# Nanobody variants against an anti-sigma factor antagonist

Target, the anti-sigma factor antagonist: MIGPSSFRVDVALDTDVHRLRLVGELDLDGAADLRSALAACFARPSGRVVLDLWGLRFCDCAGLNVLLEAKDTADSIGTELCVEGACAQVSRLFALTGAGGRFTAGVRSRLPRIA

Starting nanobody, numbered sequentially along the chain: EVQLVESGGGVVQPGGSLRLSCAASGFIFSLHAMYWYRQAAGIERELIASIPSTGSTTYVDSVKGRFTISRDNSENTMYLQMNSLRAEDTGLYYCAKSDITYSGNYFRIDSAFRVWGQGTLVTVSS

Predicted starting complex, target first:
């Protein structure tokens, strides 16, 4: 049984835009679940993937690593990864680590790295 | 019916090795993230390693470099190779799977709905 820290991801797959809504606390347990959800999204090509963080109340380094890995994967396959929302704790984590630039700097020219 | 059956636990001296197995049935194994948890006496169950359907494995710091999680999708089996075992690794080891709920082009993964095996006991004693 998992303790009070819980995580859920709701995924809507679409050929134009995949949307992942993250809810709860993104830590080591949630990171594994999110990796699985993202793998399903990246296996089905789309023009864009949107991470909806409005329901995410907490993110630690394990969670942040998954988000950064997702950005790296998206860049490598030419898919745009967008982040929407973020509570104060998550925004502070982005600011302290410099990660916010990866997600909020826009989607200026990017070229896929063919794998 | 979903079933997860752990095996491979036993008694081992410090510095020794064990390989745990988790045989899965009743679901499409290759689509699910799988997890190893352990529970020492008097302590809440803790996640120690995870392996997604694809992508990177993760480990808690106390086992990094000593434990390796792996999976064989053709055999519907997950493994935990445990090397350099220490007394503090003693505990009941559980495998678990993510629960994925599908509805058309939508799906949900929710950590509150893990499915658990019965556990296999690992004892590291000097």
């Amino acid at each position: 049984m998992i303790g009070p820290s819980s995580f859920r991801v709701d995924v809507a797959l679409d050929t134009d835009v995949h949307r992942l809504r993250l809810v709860g606390e993104l830590d080591l347990d949630g990171a594994a679940d999110l990796r699985s959800a993202l793998a399903a999204c990246f296996a089905r090509p789309s023009g864009r993937v949107v991470l909806d963080l409005w329901g995410l109340r907490f993110c630690d380094c394990a969670g942040l690593n998954v988000l950064l890995e997702a950005k790296d994967t998206a860049d490598s396959i030419g898919t745009e990864l967008c982040v929407e929302g973020a509570c104060a704790q998550v925004s502070r984590l982005f600011a302290l680590t410099g990660a916010g630039g990866r997600f909020t700097a826009g989607v200026r020219s990017r070229l896929p790295r063919i794998a | 019916e979903v079933q997860l059956v752990e095996s491979g636990g036993g008694v081992v001296q410090p510095g020794g090795s064990l390989r745990l197995s988790c045989a899965a049935s009743g679901f499409i194994f290759s689509l699910h993230a799988m997890y190893w948890y352990r529970q020492a006496a008097g302590i809440e169950r803790e996640l120690i390693a995870s392996i997604p359907s694809t992508g990177s494995t993760t480990y808690v710091d106390s086992v990094k470099g000593r434990f390796t999680i792996s999976r064989d999708n053709s055999e519907n089996t997950m493994y935990l190779q445990m090397n350099s075992l220490r007394a503090e690794d003693t505990g009941l080891y559980y495998c678990a799977k993510s629960d994925i709920t599908y509805s058309g082009n939508y799906f949900r993964i929710d950590s509150a709905f893990r499915v658990w095996g019965q556990g296999t006991l690992v004892t590291v004693s000097s």

Every structure and outcome here reflects how a prediction model sees the interface, and none is a laboratory measurement.

## The CDR loops along the target's helix

The first variant is P52T in CDR2, where the binder's proline rests against target R35. The P52T form is predicted to grip the target less tightly than the starting design, which remains the running best. Threonine only grazes target R35 and S36, so in this background it seems to give up packing without replacing it.

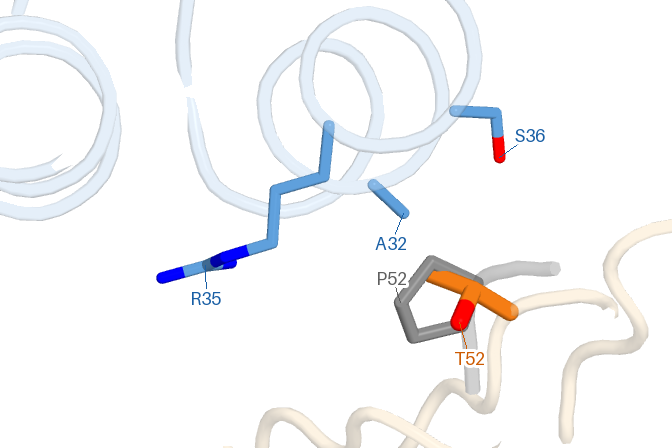
P52T beside target A32, R35 and S36, with the old side chain gray, the new one orange and target residues blue. Here and below, any dashes link polar atoms that lie close in one sampled model; a bond that most other predictions lack is treated as absent in the text.

F107M changes a CDR3 residue that pairs its backbone with target V11 and lays its ring against V11, L13, A37 and A40. The substitution reduces predicted affinity. Methionine keeps the backbone bond but loses target L13 and A37, suggesting that a flexible chain covers this hydrophobic patch less well than a broad ring.

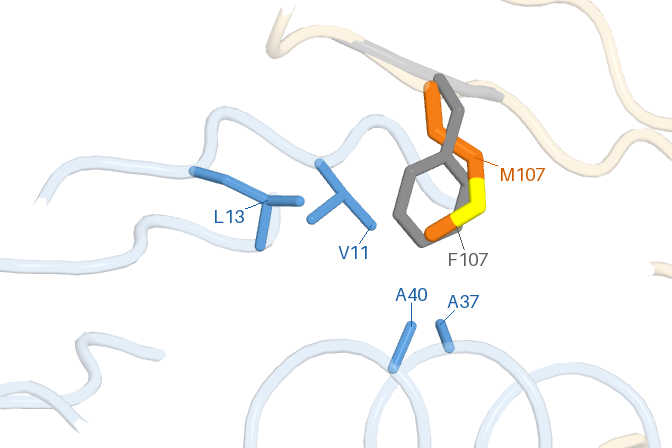
F107M with target V11, L13, A37 and A40.

A33T enlarges a CDR1 alanine that lies just within reach of target A32 and S36. If it were made, binding would probably be severely compromised. Threonine adds a hydrogen bond to target S36, but its branched side chain may be too bulky this close to the helix.

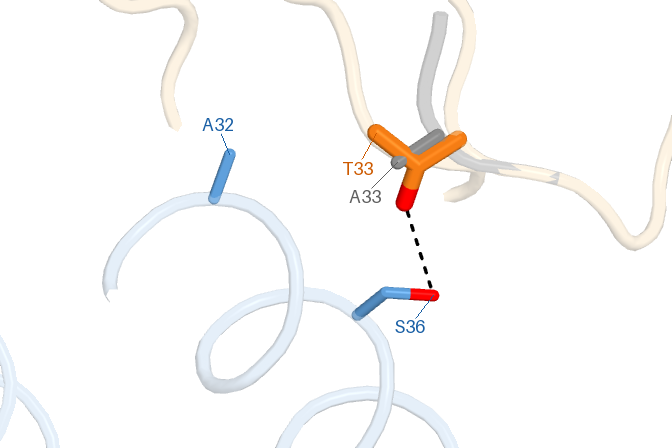
A33T with target A32 and S36.

S98P sits at the base of CDR3, where serine makes only glancing contact with target D33. The modelled interaction gains strength, and this variant becomes the running best. Proline merely brushes target D33 and S36, but binder I109 now meets S36, and binder D110 and S111 gain hydrogen bonds to target S5 and the S6 backbone, respectively. Proline may hold the loop in a favorable shape.

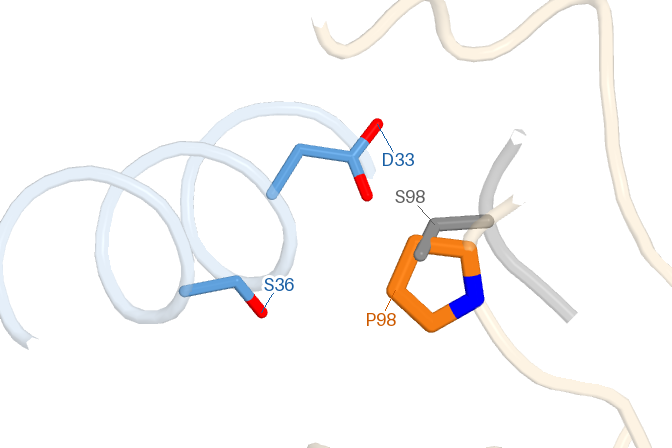
S98P with target D33 and S36.

## Aromatic side chains and the CDR3 strand

On the S98P background, F107Y adds a hydroxyl to the ring lying against target V11, L13, A37 and A40. Carrying it, the binder is predicted to bind much like the running best, and F107 stays. Tyrosine retains target V11, L13 and A37 and hydrogen-bonds to the backbone of A37 and C41. Those gains may be offset by lost packing, both its own on target A40 and that of binder I109 on V9.

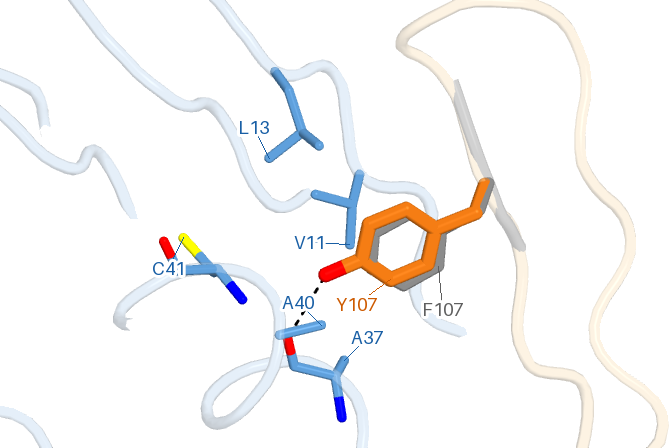
F107Y with target V11, L13, A37, A40 and C41.

Y35F removes the hydroxyl from a CDR1 tyrosine that leans on target A32 and hydrogen-bonds to D33. In this model, it appears to leave the binder worse at binding. The ring still meets target A32, but the D33 bond disappears, along with CDR3 contacts to target S5 and S6. The hydroxyl likely anchors the binder to the acidic side chain.

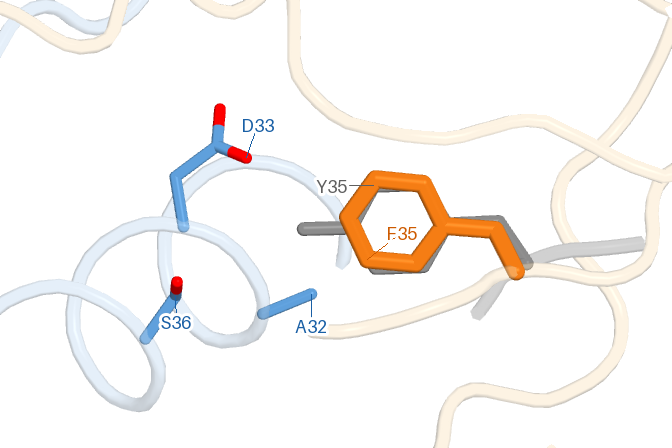
Y35F with target A32, D33 and S36.

Y59F+D110Q alters a CDR2 tyrosine that skims target L28 and a CDR3 aspartate that hydrogen-bonds to target S5 and rests on R8. This form is expected to grip the target less tightly. F59 has no lasting contact, Q110 keeps only target R8, and binder S111 loses its side-chain bonds to the target backbone at S6 and F7. The longer glutamine may disturb its neighbor, though the two substitutions cannot be judged separately.

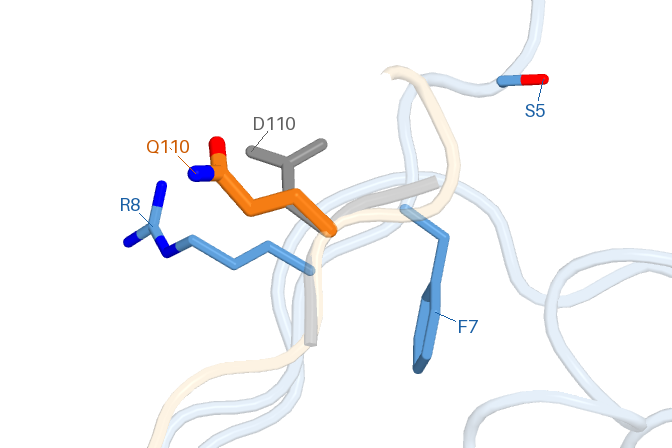
D110Q with target S5, F7 and R8.

D110T replaces the same aspartate, with its contacts to target S5 and R8, on its own. The substitution lowers computed affinity. Threonine bonds to the target's F7 backbone instead, while binder S111 shifts its hydrogen bonds and stops packing against F7. A branched side chain may rearrange this stretch unfavorably.

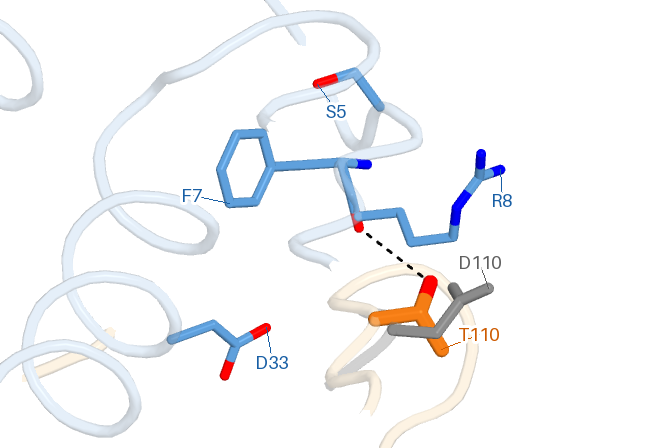
D110T with target S5, F7, R8 and D33.

R108S removes a CDR3 arginine that forms a salt bridge with target D10 and lies against R8, close to the positive charges of both R8 and R21. If it were made, predicted binding would be about the same, so R108 stays. Serine hydrogen-bonds to target D10, and binder T58 and V60 pick up contacts with target R35 and L28. Relief of charge repulsion plausibly balances the lost salt bridge.

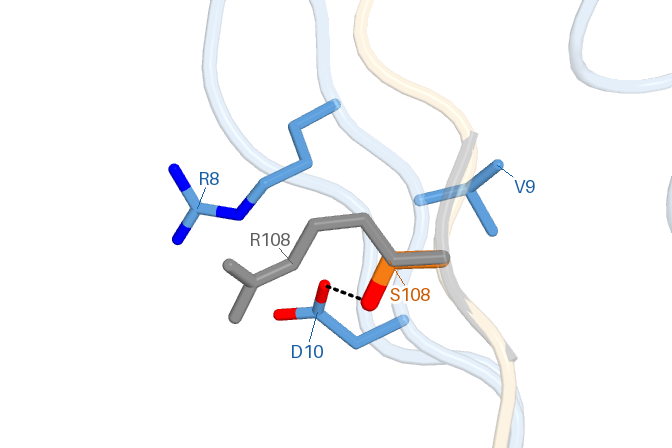
R108S with target R8, V9 and D10.

Y35L takes away both the ring that meets target A32 and the hydroxyl that bonds to D33. The modelled interaction loses a great deal of strength against the running best. Leucine finds no stable contact, and CDR3 loses contacts with target S5, S6 and F7. Set beside the milder loss with phenylalanine, this suggests that ring and hydroxyl each contribute.

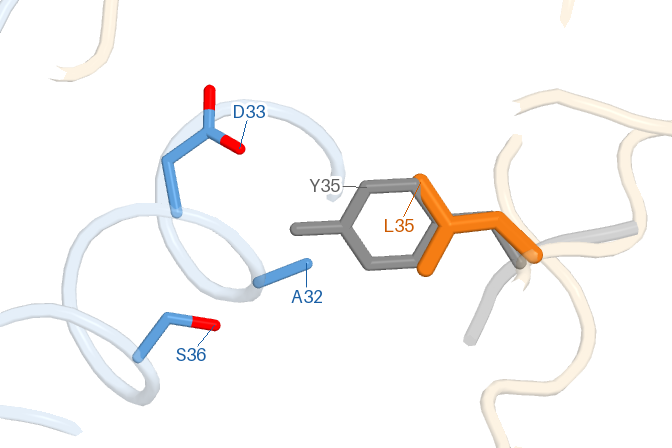
Y35L with target A32, D33 and S36.

D110S+S111T changes two CDR3 neighbors: the aspartate touches target S5 and R8, while the serine bonds to the backbone of target S6 and F7 and packs against F7. Carrying both, the binder is predicted to bind worse than the running best. S110 makes only faint contacts. T111 keeps the bonds to target F7, but loses S6 and shifts its packing to D29. Either substitution could be loosening the fit along the target's strand.

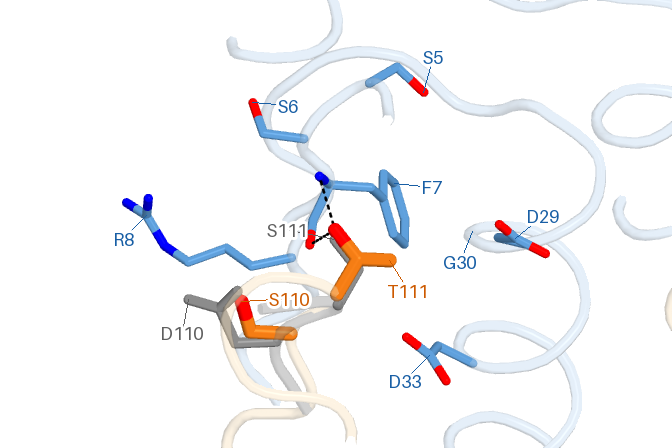
D110S+S111T with target S5, S6, F7, R8, D29, G30 and D33.

F107I puts a branched aliphatic group in place of the ring that spans target V11, L13, A37 and A40. In this model, the binder appears worse at binding. Isoleucine holds only target V11, through packing and the backbone bond. Like methionine, it misses target L13 and A37, which both aromatic residues reach, so hydrophobicity alone seems insufficient.

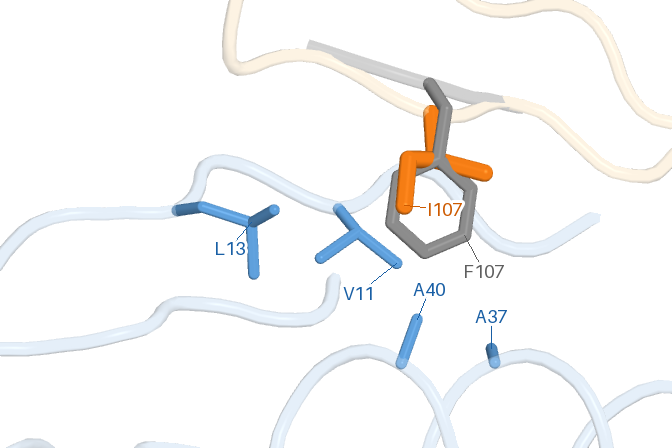
F107I with target V11, L13, A37 and A40.

## The CDR2 edge and the seam between strand and helix

P52T is now made on the S98P background, where the binder's P52 has no persistent target contact. This form is predicted to grip the target more tightly and becomes the running best. Threonine settles against target R35 and binder V60 meets L28, although binder I109 leaves S36. The same substitution was unfavorable in the starting design, where proline already reached target R35. In each background, the preference seems to follow whichever residue makes that contact.

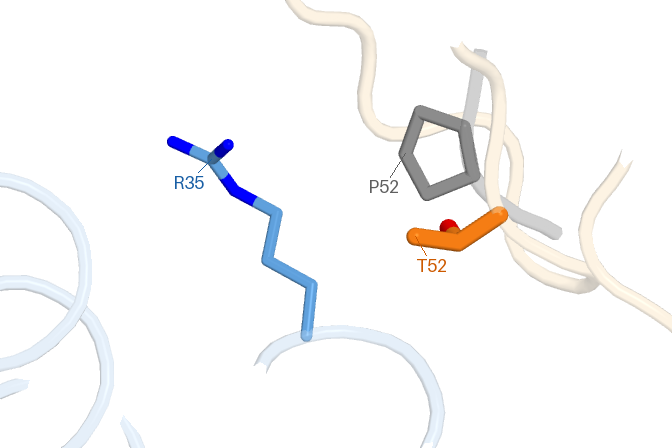
P52T with target R35.

With P52T+S98P in place, I109L alters a CDR3 residue that pairs its backbone with target V9 and nestles among V9, D33 and A37. The substitution sharply reduces predicted affinity. Leucine keeps all of these except target A37, and binder S111 loses its packing against F7. These modest changes do not fully explain so large a drop, but isoleucine's branching next to the backbone may better support the extended strand.

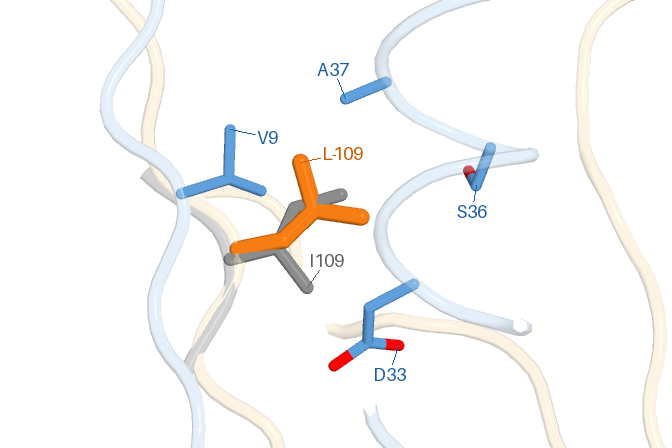
I109L with target V9, D33, S36 and A37.

H32N+D110N changes a CDR1 histidine with no regular target contact and the CDR3 aspartate, which here rests only on target R8. If both were made, binding would be expected to improve, and the pair joins the running best. N32 makes no firm contact, and N110 only brushes target F7, R8 and D33. Elsewhere, binder Y35 gains a bond to the target's A32 backbone and binder Y37 packs against D29, while binder V60 leaves L28. The benefit looks indirect and cannot be assigned to either substitution alone.

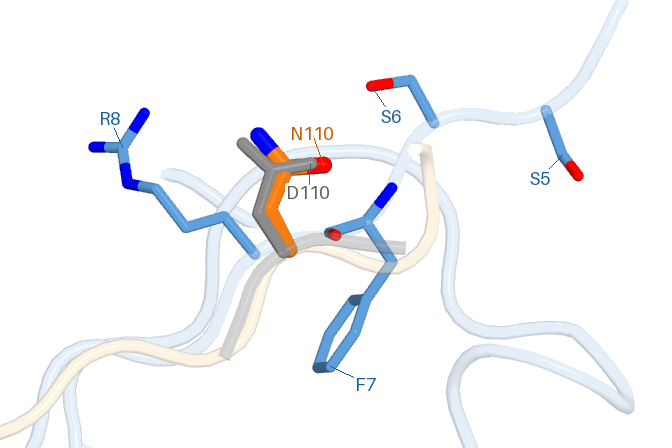
D110N with target S5, S6, F7 and R8.

N110S shortens that asparagine, which sits lightly against target F7, R8 and D33. The computed interaction loses strength against the running best, so N110 stays. Serine makes the same faint contacts, and binder V60 regains target L28, but binder S111 no longer packs against F7. Every unfavorable variant involving position 110 costs residue 111 a contact with target F7, which suggests that 110 helps position its neighbor.

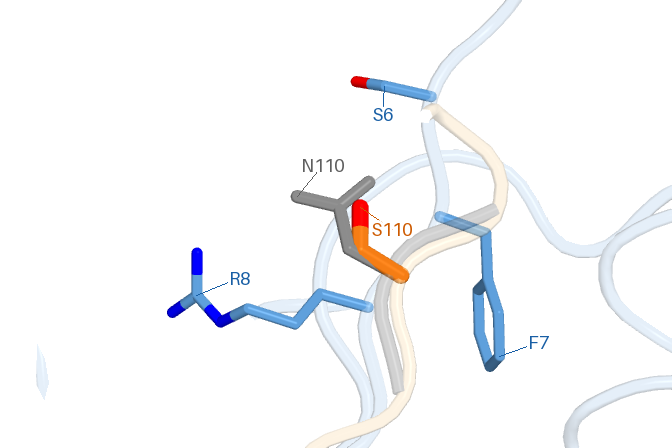
N110S with target S6, F7 and R8.

## The whole interface

The best design overall carries H32N+P52T+S98P+D110N. It is predicted to bind far better than the starting design, and its interface is modelled with confidence.

Its sequence is: EVQLVESGGGVVQPGGSLRLSCAASGFIFSLNAMYWYRQAAGIERELIASITSTGSTTYVDSVKGRFTISRDNSENTMYLQMNSLRAEDTGLYYCAKPDITYSGNYFRINSAFRVWGQGTLVTVSS

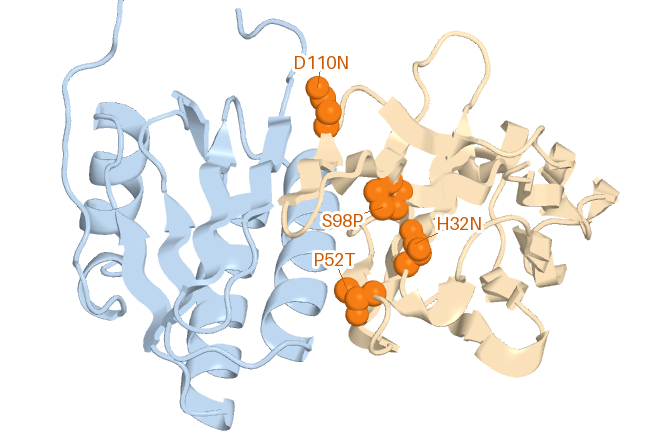
The whole complex, with the target pale blue, the binder pale orange and the side chains that differ from the start as orange spheres.

The predictions favor a binder whose CDR3 runs along the target's strand, with N105, F107, I109 and S111 making backbone hydrogen bonds to target L13, V11, V9 and F7. Binder position 107 does best with an aromatic ring, phenylalanine or tyrosine, that bridges strand and helix, and 109 strongly prefers isoleucine to leucine. Position 108 accepts arginine or serine, both of which engage target D10. Proline at 98 and aspartate or asparagine at 110 seem to support the loop's shape, although asparagine was introduced only together with H32N.

Against the target's helix, the predictions favor tyrosine at binder position 35, with its ring on target A32 and its hydroxyl on D33, and a small alanine at binder position 33. Threonine at 52 is preferred once P98 is present. Binder Y37, L47 and R114 also contact the helix around target L28, D29 and D33, but were never varied.

The largest predicted penalties come from threonine at binder position 33 and leucine at 35 or 109. Phenylalanine at 35, methionine or isoleucine at 107, and threonine or serine at 110 are also best avoided.